User: The target is a bacterial chorismate mutase, with this sequence: MVQCRGIRGATTVEANTAEAIVQATRELLLALVEANGVEPDQIASIIFTTTRDLTATFPAVAARELGWIHVPLLCAHEMDVPGAPMGVVRVLMHVNTEKSPREIRHVYLRGARVLRPEFGQDLTVLTEDRRGMGGAEQ

The starting minibinder is: SKYKIAAKIFRKLMDLVVKELLSAKDKTRLLVPVVRAILQFEGENANGFDTYKEIDKLMQELIKQGKISKKTEKYYTKNSGKVDAIEKEVNQ

The predicted pose of the binder on its target:
Amino acid sequence: MVQCRGIRGATTVEANTAEAIVQATRELLLALVEANGVEPDQIASIIFTTTRDLTATFPAVAARELGWIHVPLLCAHEMDVPGAPMGVVRVLMHVNTEKSPREIRHVYLRGARVLRPEFGQDLTVLTEDRRGMGGAEQ
Amino acid sequence: SKYKIAAKIFRKLMDLVVKELLSAKDKTRLLVPVVRAILQFEGENANGFDTYKEIDKLMQELIKQGKISKKTEKYYTKNSGKVDAIEKEVNQ
Repeated sequence: MVQCRGIRGATTVEANTAEAIVQATRELLLALVEANGVEPDQIASIIFTTTRDLTATFPAVAARELGWIHVPLLCAHEMDVPGAPMGVVRVLMHVNTEKSPREIRHVYLRGARVLRPEFGQDLTVLTEDRRGMGGAEQ
Repeated sequence: SKYKIAAKIFRKLMDLVVKELLSAKDKTRLLVPVVRAILQFEGENANGFDTYKEIDKLMQELIKQGKISKKTEKYYTKNSGKVDAIEKEVNQ
């Protein structure tokens, strides 16, 4: 049965330039669709956030470059929490798929690997011996 | 390292391909393995050379169909030879 699934992703950007933001975001989007076997027509929406230091362009430009012009896109700044990492682009992608929640693969590239759930307390529920079983990978 | 050189080649290929007049399907189909190769080579993973062969097949298919500009074809032809040489060197 086809259902809506959310896919999380994040990456870091080397500099506050349009080129760096778009290149890093494009890399992340392609990694997300590969990891989950997603075709562009399955994508219902994409929400992008940037940390406040990334202002040179919209990360959504990367999706337009890929020809995903039918996909609703929203860009925002991330919550400005003191001590949170800077230089980060985050993605929440919603897709129509037959995959179960446990089959979804979230993607963290470059310096954003420290944002994976297994680095924080939200993995305590699923920390035993398997990622992805009950959400350890997710 | 030589793997990092290969990664840079594919990063520039990605920048060129996004500007091509390709359908979203063709663009995504080609760029997915390109990103995979970048990540493999940046991690010094020799499986990047197997991924490169997948990319080459797709590139040759799209070139034959007239879907790739001469600028991008010239860049790819020149630099795929460098990737071949790198593979040979790391397998010694």

Advisor: All structures and effects on binding here are a prediction model's presumably reasonable guesses, not measurements.

User: What does V32A, in the binder's second helix, do?

Advisor: It is predicted to stabilize the complex greatly, and this design becomes the parent sequence. Ala32 rests against the target's Glu34 as valine did, but the binder shifts: its Ala24 gains contact with the target's Pro40, and its Glu42 no longer sits near the target's like-charged Glu27. The benefit may come from this repositioning.

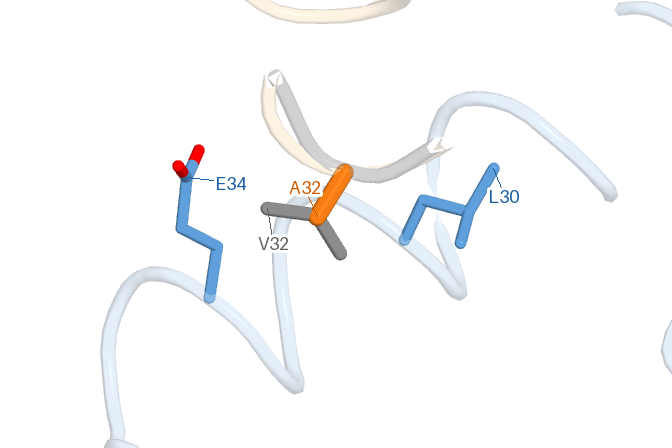
V32A near target Leu30 and Glu34, with the old binder laid onto the new pose, the old side chain in gray, the new in orange and target residues in blue. Here and below, any dashes link polar atoms that lie close in one sampled model; the description keeps to bonds found in a majority of the models.

User: How about V35F, one turn along that helix?

Advisor: That design is far inferior by the score. The binder's Val35 lies against the target's Glu27 and Leu30, and with phenylalanine no reliable binding arrangement emerges. The ring is probably too bulky for that space.

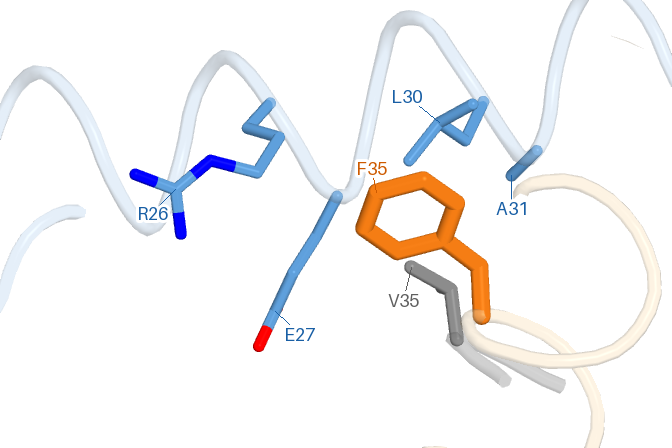
V35F overlaid on the parent's pose, with target Arg26, Glu27, Leu30 and Ala31.

User: And L31K, also in the second helix?

Advisor: It is predicted to destabilize the complex severely. The binder's Leu31 makes a hydrophobic contact with the target's Leu30, while the lysine version cannot be placed with confidence. A likely reason is the cost of taking a charged group out of water and into a nonpolar contact.

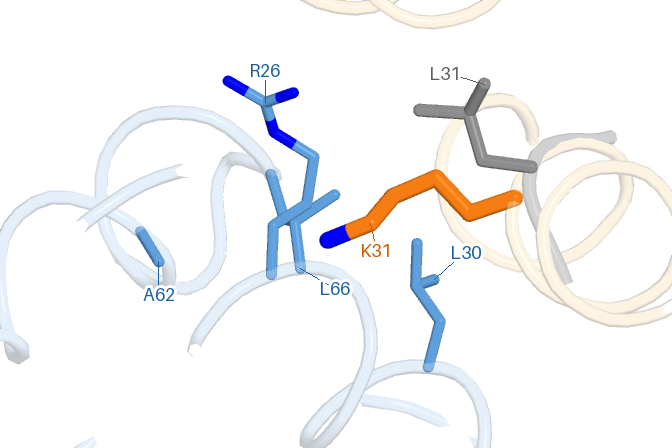
L31K on the parent's pose, with target Arg26, Leu30, Ala62 and Leu66.

User: What if L31F and L39Y are made together?

Advisor: By the score, the pair is much inferior. In the parent sequence, these second-helix leucines touch the target's Leu30 and Leu109 respectively. With two aromatic rings in their place, the binder's position is uncertain. Crowding is plausible, though this design cannot separate the two changes.

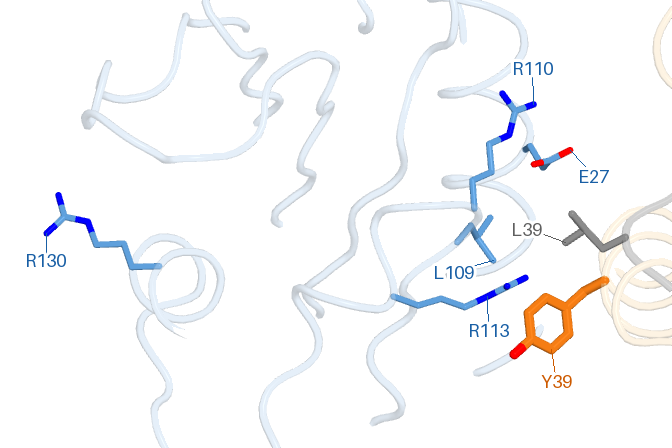
L39Y from the paired changes, with target Glu27, Leu109 and Arg110.

User: What does L39Y do alone?

Advisor: It too is predicted to destabilize the complex greatly, so it needs no help from L31F to do harm. The binder's Leu39 meets the target's Leu109, whereas tyrosine yields no dependable pose. Its rigid ring and polar hydroxyl may fit poorly there.

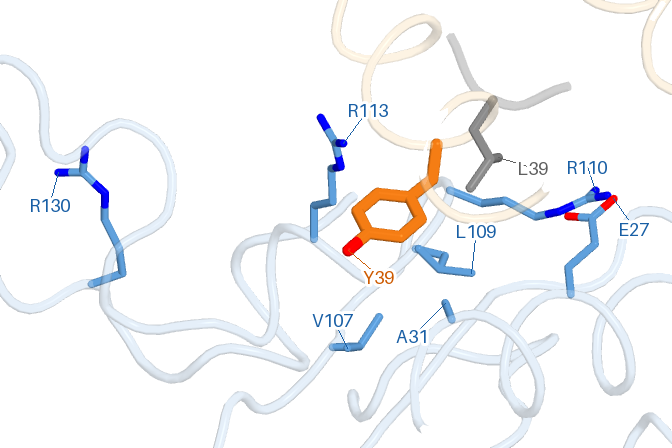
L39Y alone, with target Glu27, Ala31, Val107, Leu109 and Arg110.

User: How does M14Y in the first helix fare with E42G in the second?

Advisor: The design comes out far inferior by the score. The binder's Met14 leans on the target's Arg26, while its Glu42 has no steady partner, and after the changes no clear pose remains. Tyrosine could crowd the interface, or flexible glycine could weaken the helix, but neither is singled out.

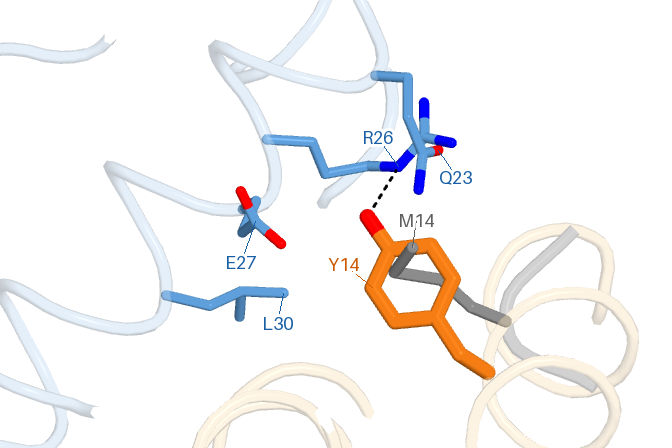
M14Y with target Gln23, Arg26, Glu27 and Leu30.

User: What about L31V with R36H, both in the second helix?

Advisor: A large destabilization of the complex is predicted. In the parent sequence, Leu31 touches the target's Leu30, and Arg36 lies along the target's Glu34 and forms a salt bridge with it. The variant has no trustworthy placement. Valine has less reach than leucine, and histidine is shorter than arginine and mostly neutral, so either change could be responsible.

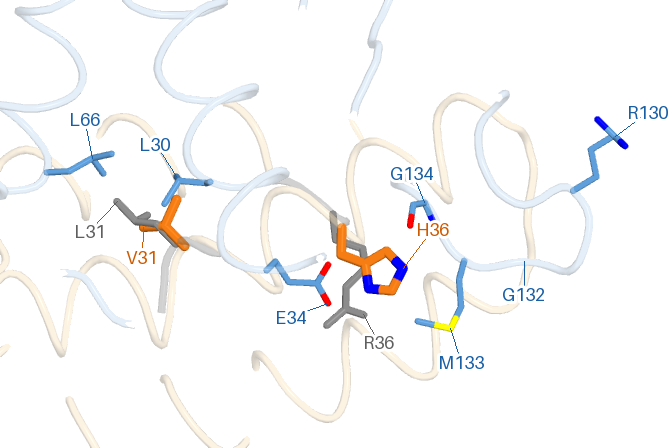
R36H and L31V with target Leu30, Glu34 and Leu66.

User: And V35N with L39M, on that same helix?

Advisor: This design is superior by the score and becomes the parent sequence, with V32A retained. Asn35 keeps valine's contacts with the target's Glu27 and Leu30 and adds a hydrogen bond to the Glu27 backbone. Met39 rests on that glutamate, where leucine touched the target's Leu109. Elsewhere, the binder's Met14 reaches the target's Leu30, and the binder's Arg11 loses its salt bridge to Glu27. A compact amide that both fits and hydrogen-bonds could explain the gain, but the credit cannot be divided between the changes.

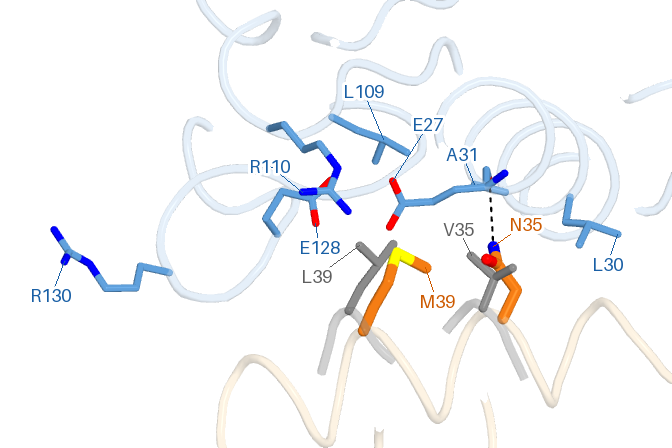
V35N and L39M with target Glu27, Leu30, Ala31 and Leu109.

User: What happens with V18G in the first helix and K27Y in the second?

Advisor: Together they are predicted to destabilize the complex sharply. The binder's Val18 touches the target's Arg26, and the binder's Lys27 hydrogen-bonds to the backbone of target Glu65 while lying against the neighboring Leu66. The changed binder finds no convincing pose. Glycine removes a packing side chain and tyrosine replaces a flexible amine, and either may matter.

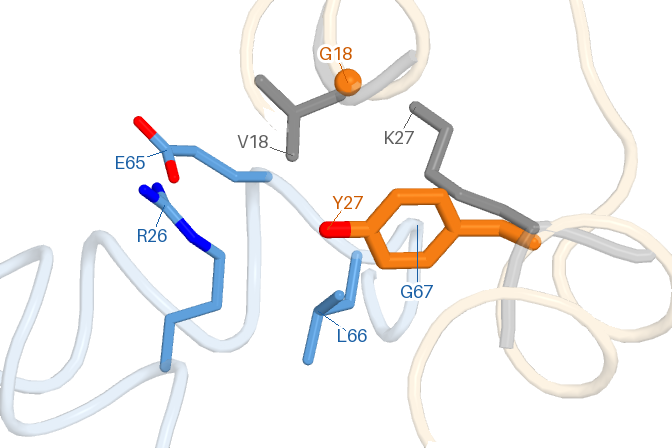
K27Y and V18G on the parent's pose, with target Arg26, Glu65, Leu66 and Gly67.

User: How does T28S, in the second helix, compare?

Advisor: It is far inferior by the score. The binder's Thr28 sits against the target's Pro40 and hydrogen-bonds to its Trp68, but serine only grazes them. The binder's Met39 also leaves the target's Glu27, although the binder's Arg11 regains its salt bridge there. Serine keeps the hydroxyl, so threonine's methyl probably supplies packing and holds that hydroxyl in position.

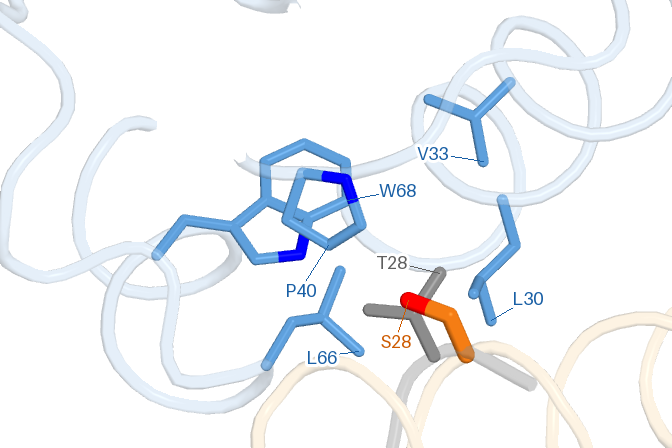
T28S with target Leu30, Val33, Pro40, Leu66 and Trp68.

User: What of L31K combined with R36G?

Advisor: The combination is predicted to destabilize the complex heavily. It replaces the binder's partners for target Leu30 and Glu34, including the arginine of a salt bridge, and leaves the pose unresolved. L31K alone is already damaging in an earlier parent sequence, so the share due to glycine is unknown.

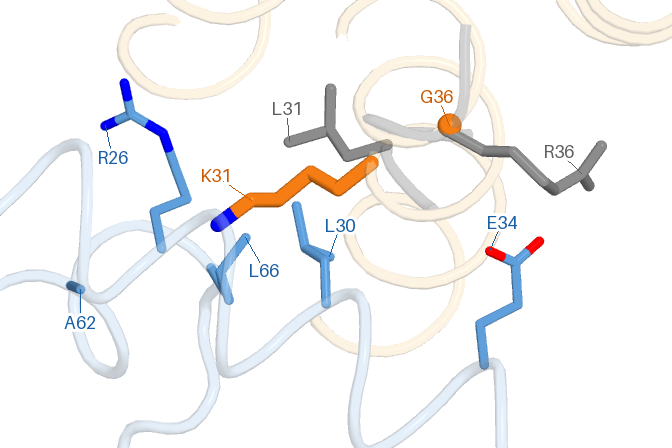
R36G and L31K on the parent's pose, with target Leu30, Glu34 and Leu66.

User: What does K27D do?

Advisor: By the score, it is greatly inferior. The binder's Lys27 reaches the target's Glu65 backbone and Leu66, while the aspartate design cannot be positioned reliably. Aspartate is short, its charged side chain cannot donate that hydrogen bond, and it may also repel Glu65.

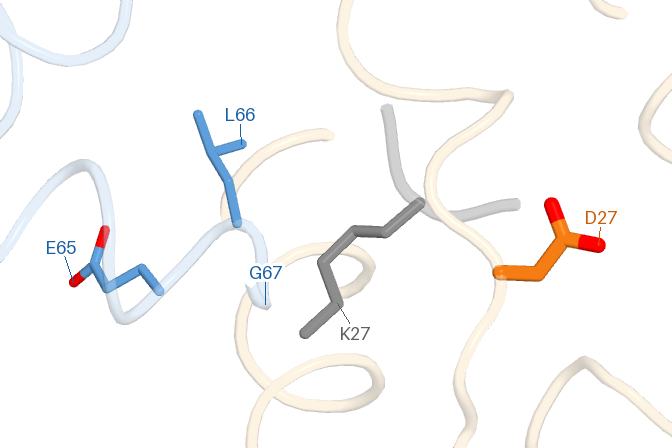
K27D on the parent's pose, with target Glu65, Leu66 and Gly67.

User: And A24I, near the start of the second helix?

Advisor: This change is predicted to destabilize the complex considerably. Ile24 touches the target's Pro40 and Gly67 just as alanine does, and the binder's Arg11 recovers its salt bridge with the target's Glu27. The contacts do not explain such a large loss.

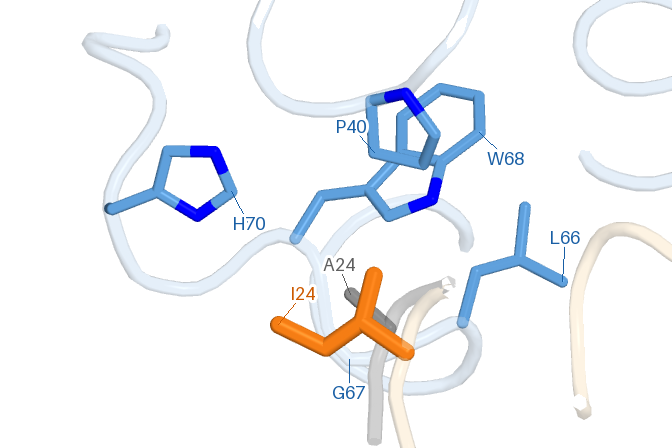
A24I with target Pro40, Leu66, Gly67 and Trp68.

User: How does L31F fare on its own?

Advisor: The design is much inferior by the score. Phe31 keeps leucine's contact with the target's Leu30 and adds its Leu66, and the salt bridge from binder Arg11 to target Glu27 returns. However, the binder's Met14 and Ala24 lose the target's Leu30 and Pro40 respectively. The ring may make room for itself at the expense of the surrounding fit.

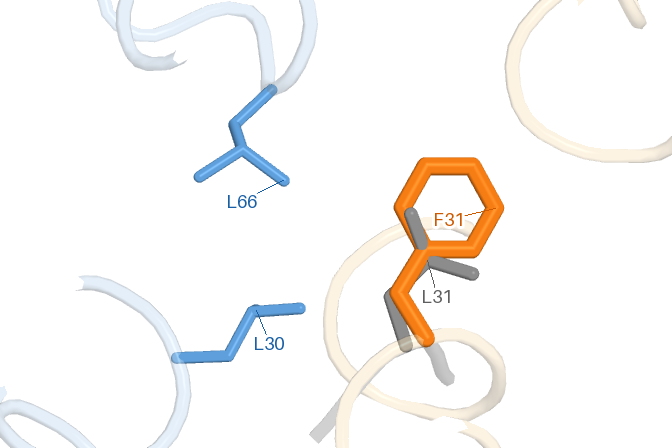
L31F with target Leu30 and Leu66.

User: What about A32I?

Advisor: It is about level by the score, and the parent sequence keeps alanine. Ile32 retains the contact with the target's Glu34 and also reaches its Val33, without evident benefit. Since a larger residue is tolerated here, the earlier gain from V32A is unlikely to reflect a simple need for a small side chain.

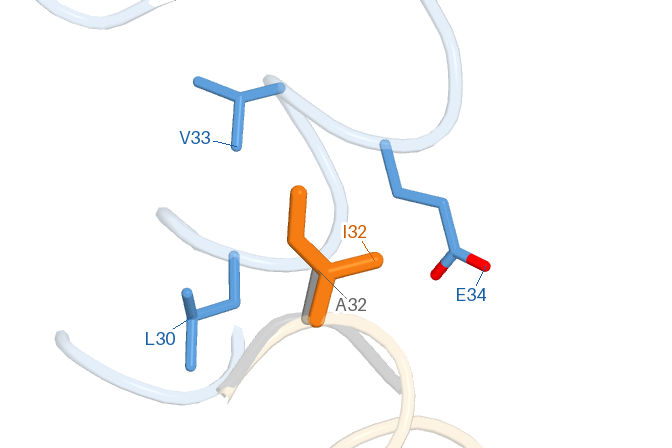
A32I with target Leu30, Val33 and Glu34.

User: What comes of A24W with K27W?

Advisor: The prediction is a strongly destabilized complex. The binder's Ala24 and Lys27 lie against the target's Pro40 and its stretch from Glu65 to Gly67, and with two tryptophans no credible pose appears. The rings may be too large for this surface, and lysine's amine is gone, but their separate effects are unknown.

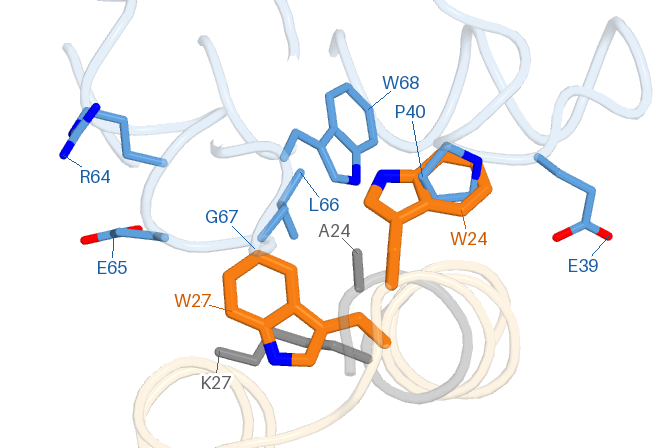
A24W and K27W on the parent's pose, with target Pro40, Glu65, Leu66 and Gly67.

User: And M14Q, in the first helix?

Advisor: Predicted stability is essentially unchanged, so methionine stays. The binder's Met14 touches the target's Arg26 and Leu30. Glutamine gives up Leu30 but stays against Arg26 and hydrogen-bonds to it, perhaps an even trade of nonpolar for polar contact.

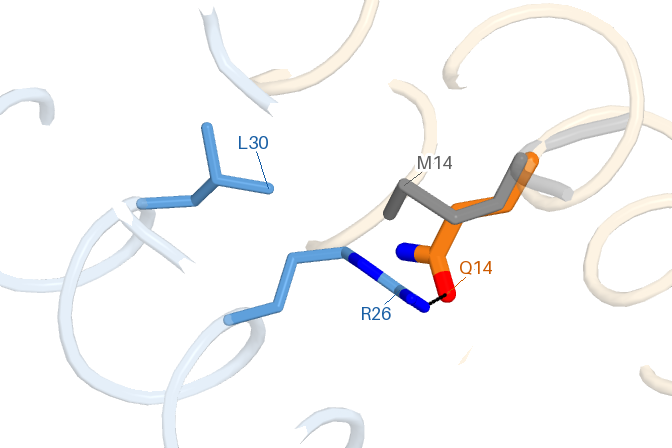
M14Q with target Arg26 and Leu30.

User: What does L31M do?

Advisor: It is inferior by the score, though less drastically than the other changes at this position. Met31 keeps the target's Leu30 and adds its Arg26 and Leu66, while the binder's Lys27 gains packing against the target's Glu65. Yet the binder's Met14 loses Leu30, and its Asp15 loses a salt bridge to Arg26. As with phenylalanine, the extra reach seems to disturb neighboring interactions.

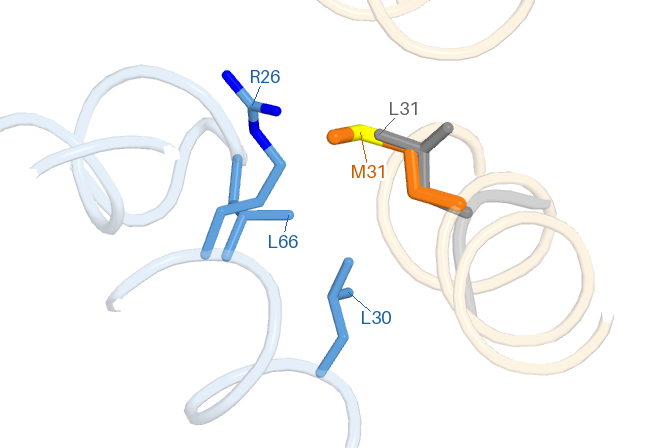
L31M with target Arg26, Leu30 and Leu66.

User: Which design is best overall?

Advisor: The one carrying V32A, V35N and L39M, which is far superior to the start by the score and has a confidently predicted interface. Its sequence is: SKYKIAAKIFRKLMDLVVKELLSAKDKTRLLAPVNRAIMQFEGENANGFDTYKEIDKLMQELIKQGKISKKTEKYYTKNSGKVDAIEKEVNQ

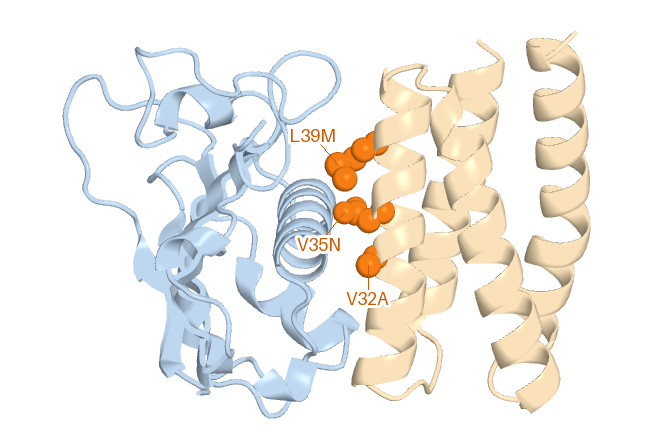
The whole final complex, with the target in pale blue, the binder in pale orange and the side chains that differ from the start as orange spheres.

User: What does this target want from a binder?

Advisor: The predictions favor a closely fitted second helix with modestly sized side chains. The clearest preferences on the binder are Leu31 against target Leu30, Thr28 against target Pro40 and Trp68, a small Ala24 beside target Pro40 and Gly67, and a long hydrogen-bond donor, Lys27, reaching the target's Glu65 backbone. Binder Asn35 and Met39 are favored as a pair around target Glu27. Binder Arg36 supplies a salt bridge to target Glu34, though no design isolates its value.

From the first helix, binder Met14, Asp15 and Val18 meet the target's Arg26 with packing and an opposite charge. There is some latitude at binder position 14, where glutamine does about as well as methionine, and at 32, where isoleucine roughly matches alanine.

The predictions disfavor aromatic rings at binder positions 31, 35 and 39, lysine or methionine at 31, aspartate at 27, added bulk at 24 and serine at 28. They also caution against judging a change by the contacts it adds, since a new contact or a restored salt bridge can accompany a poorer overall fit.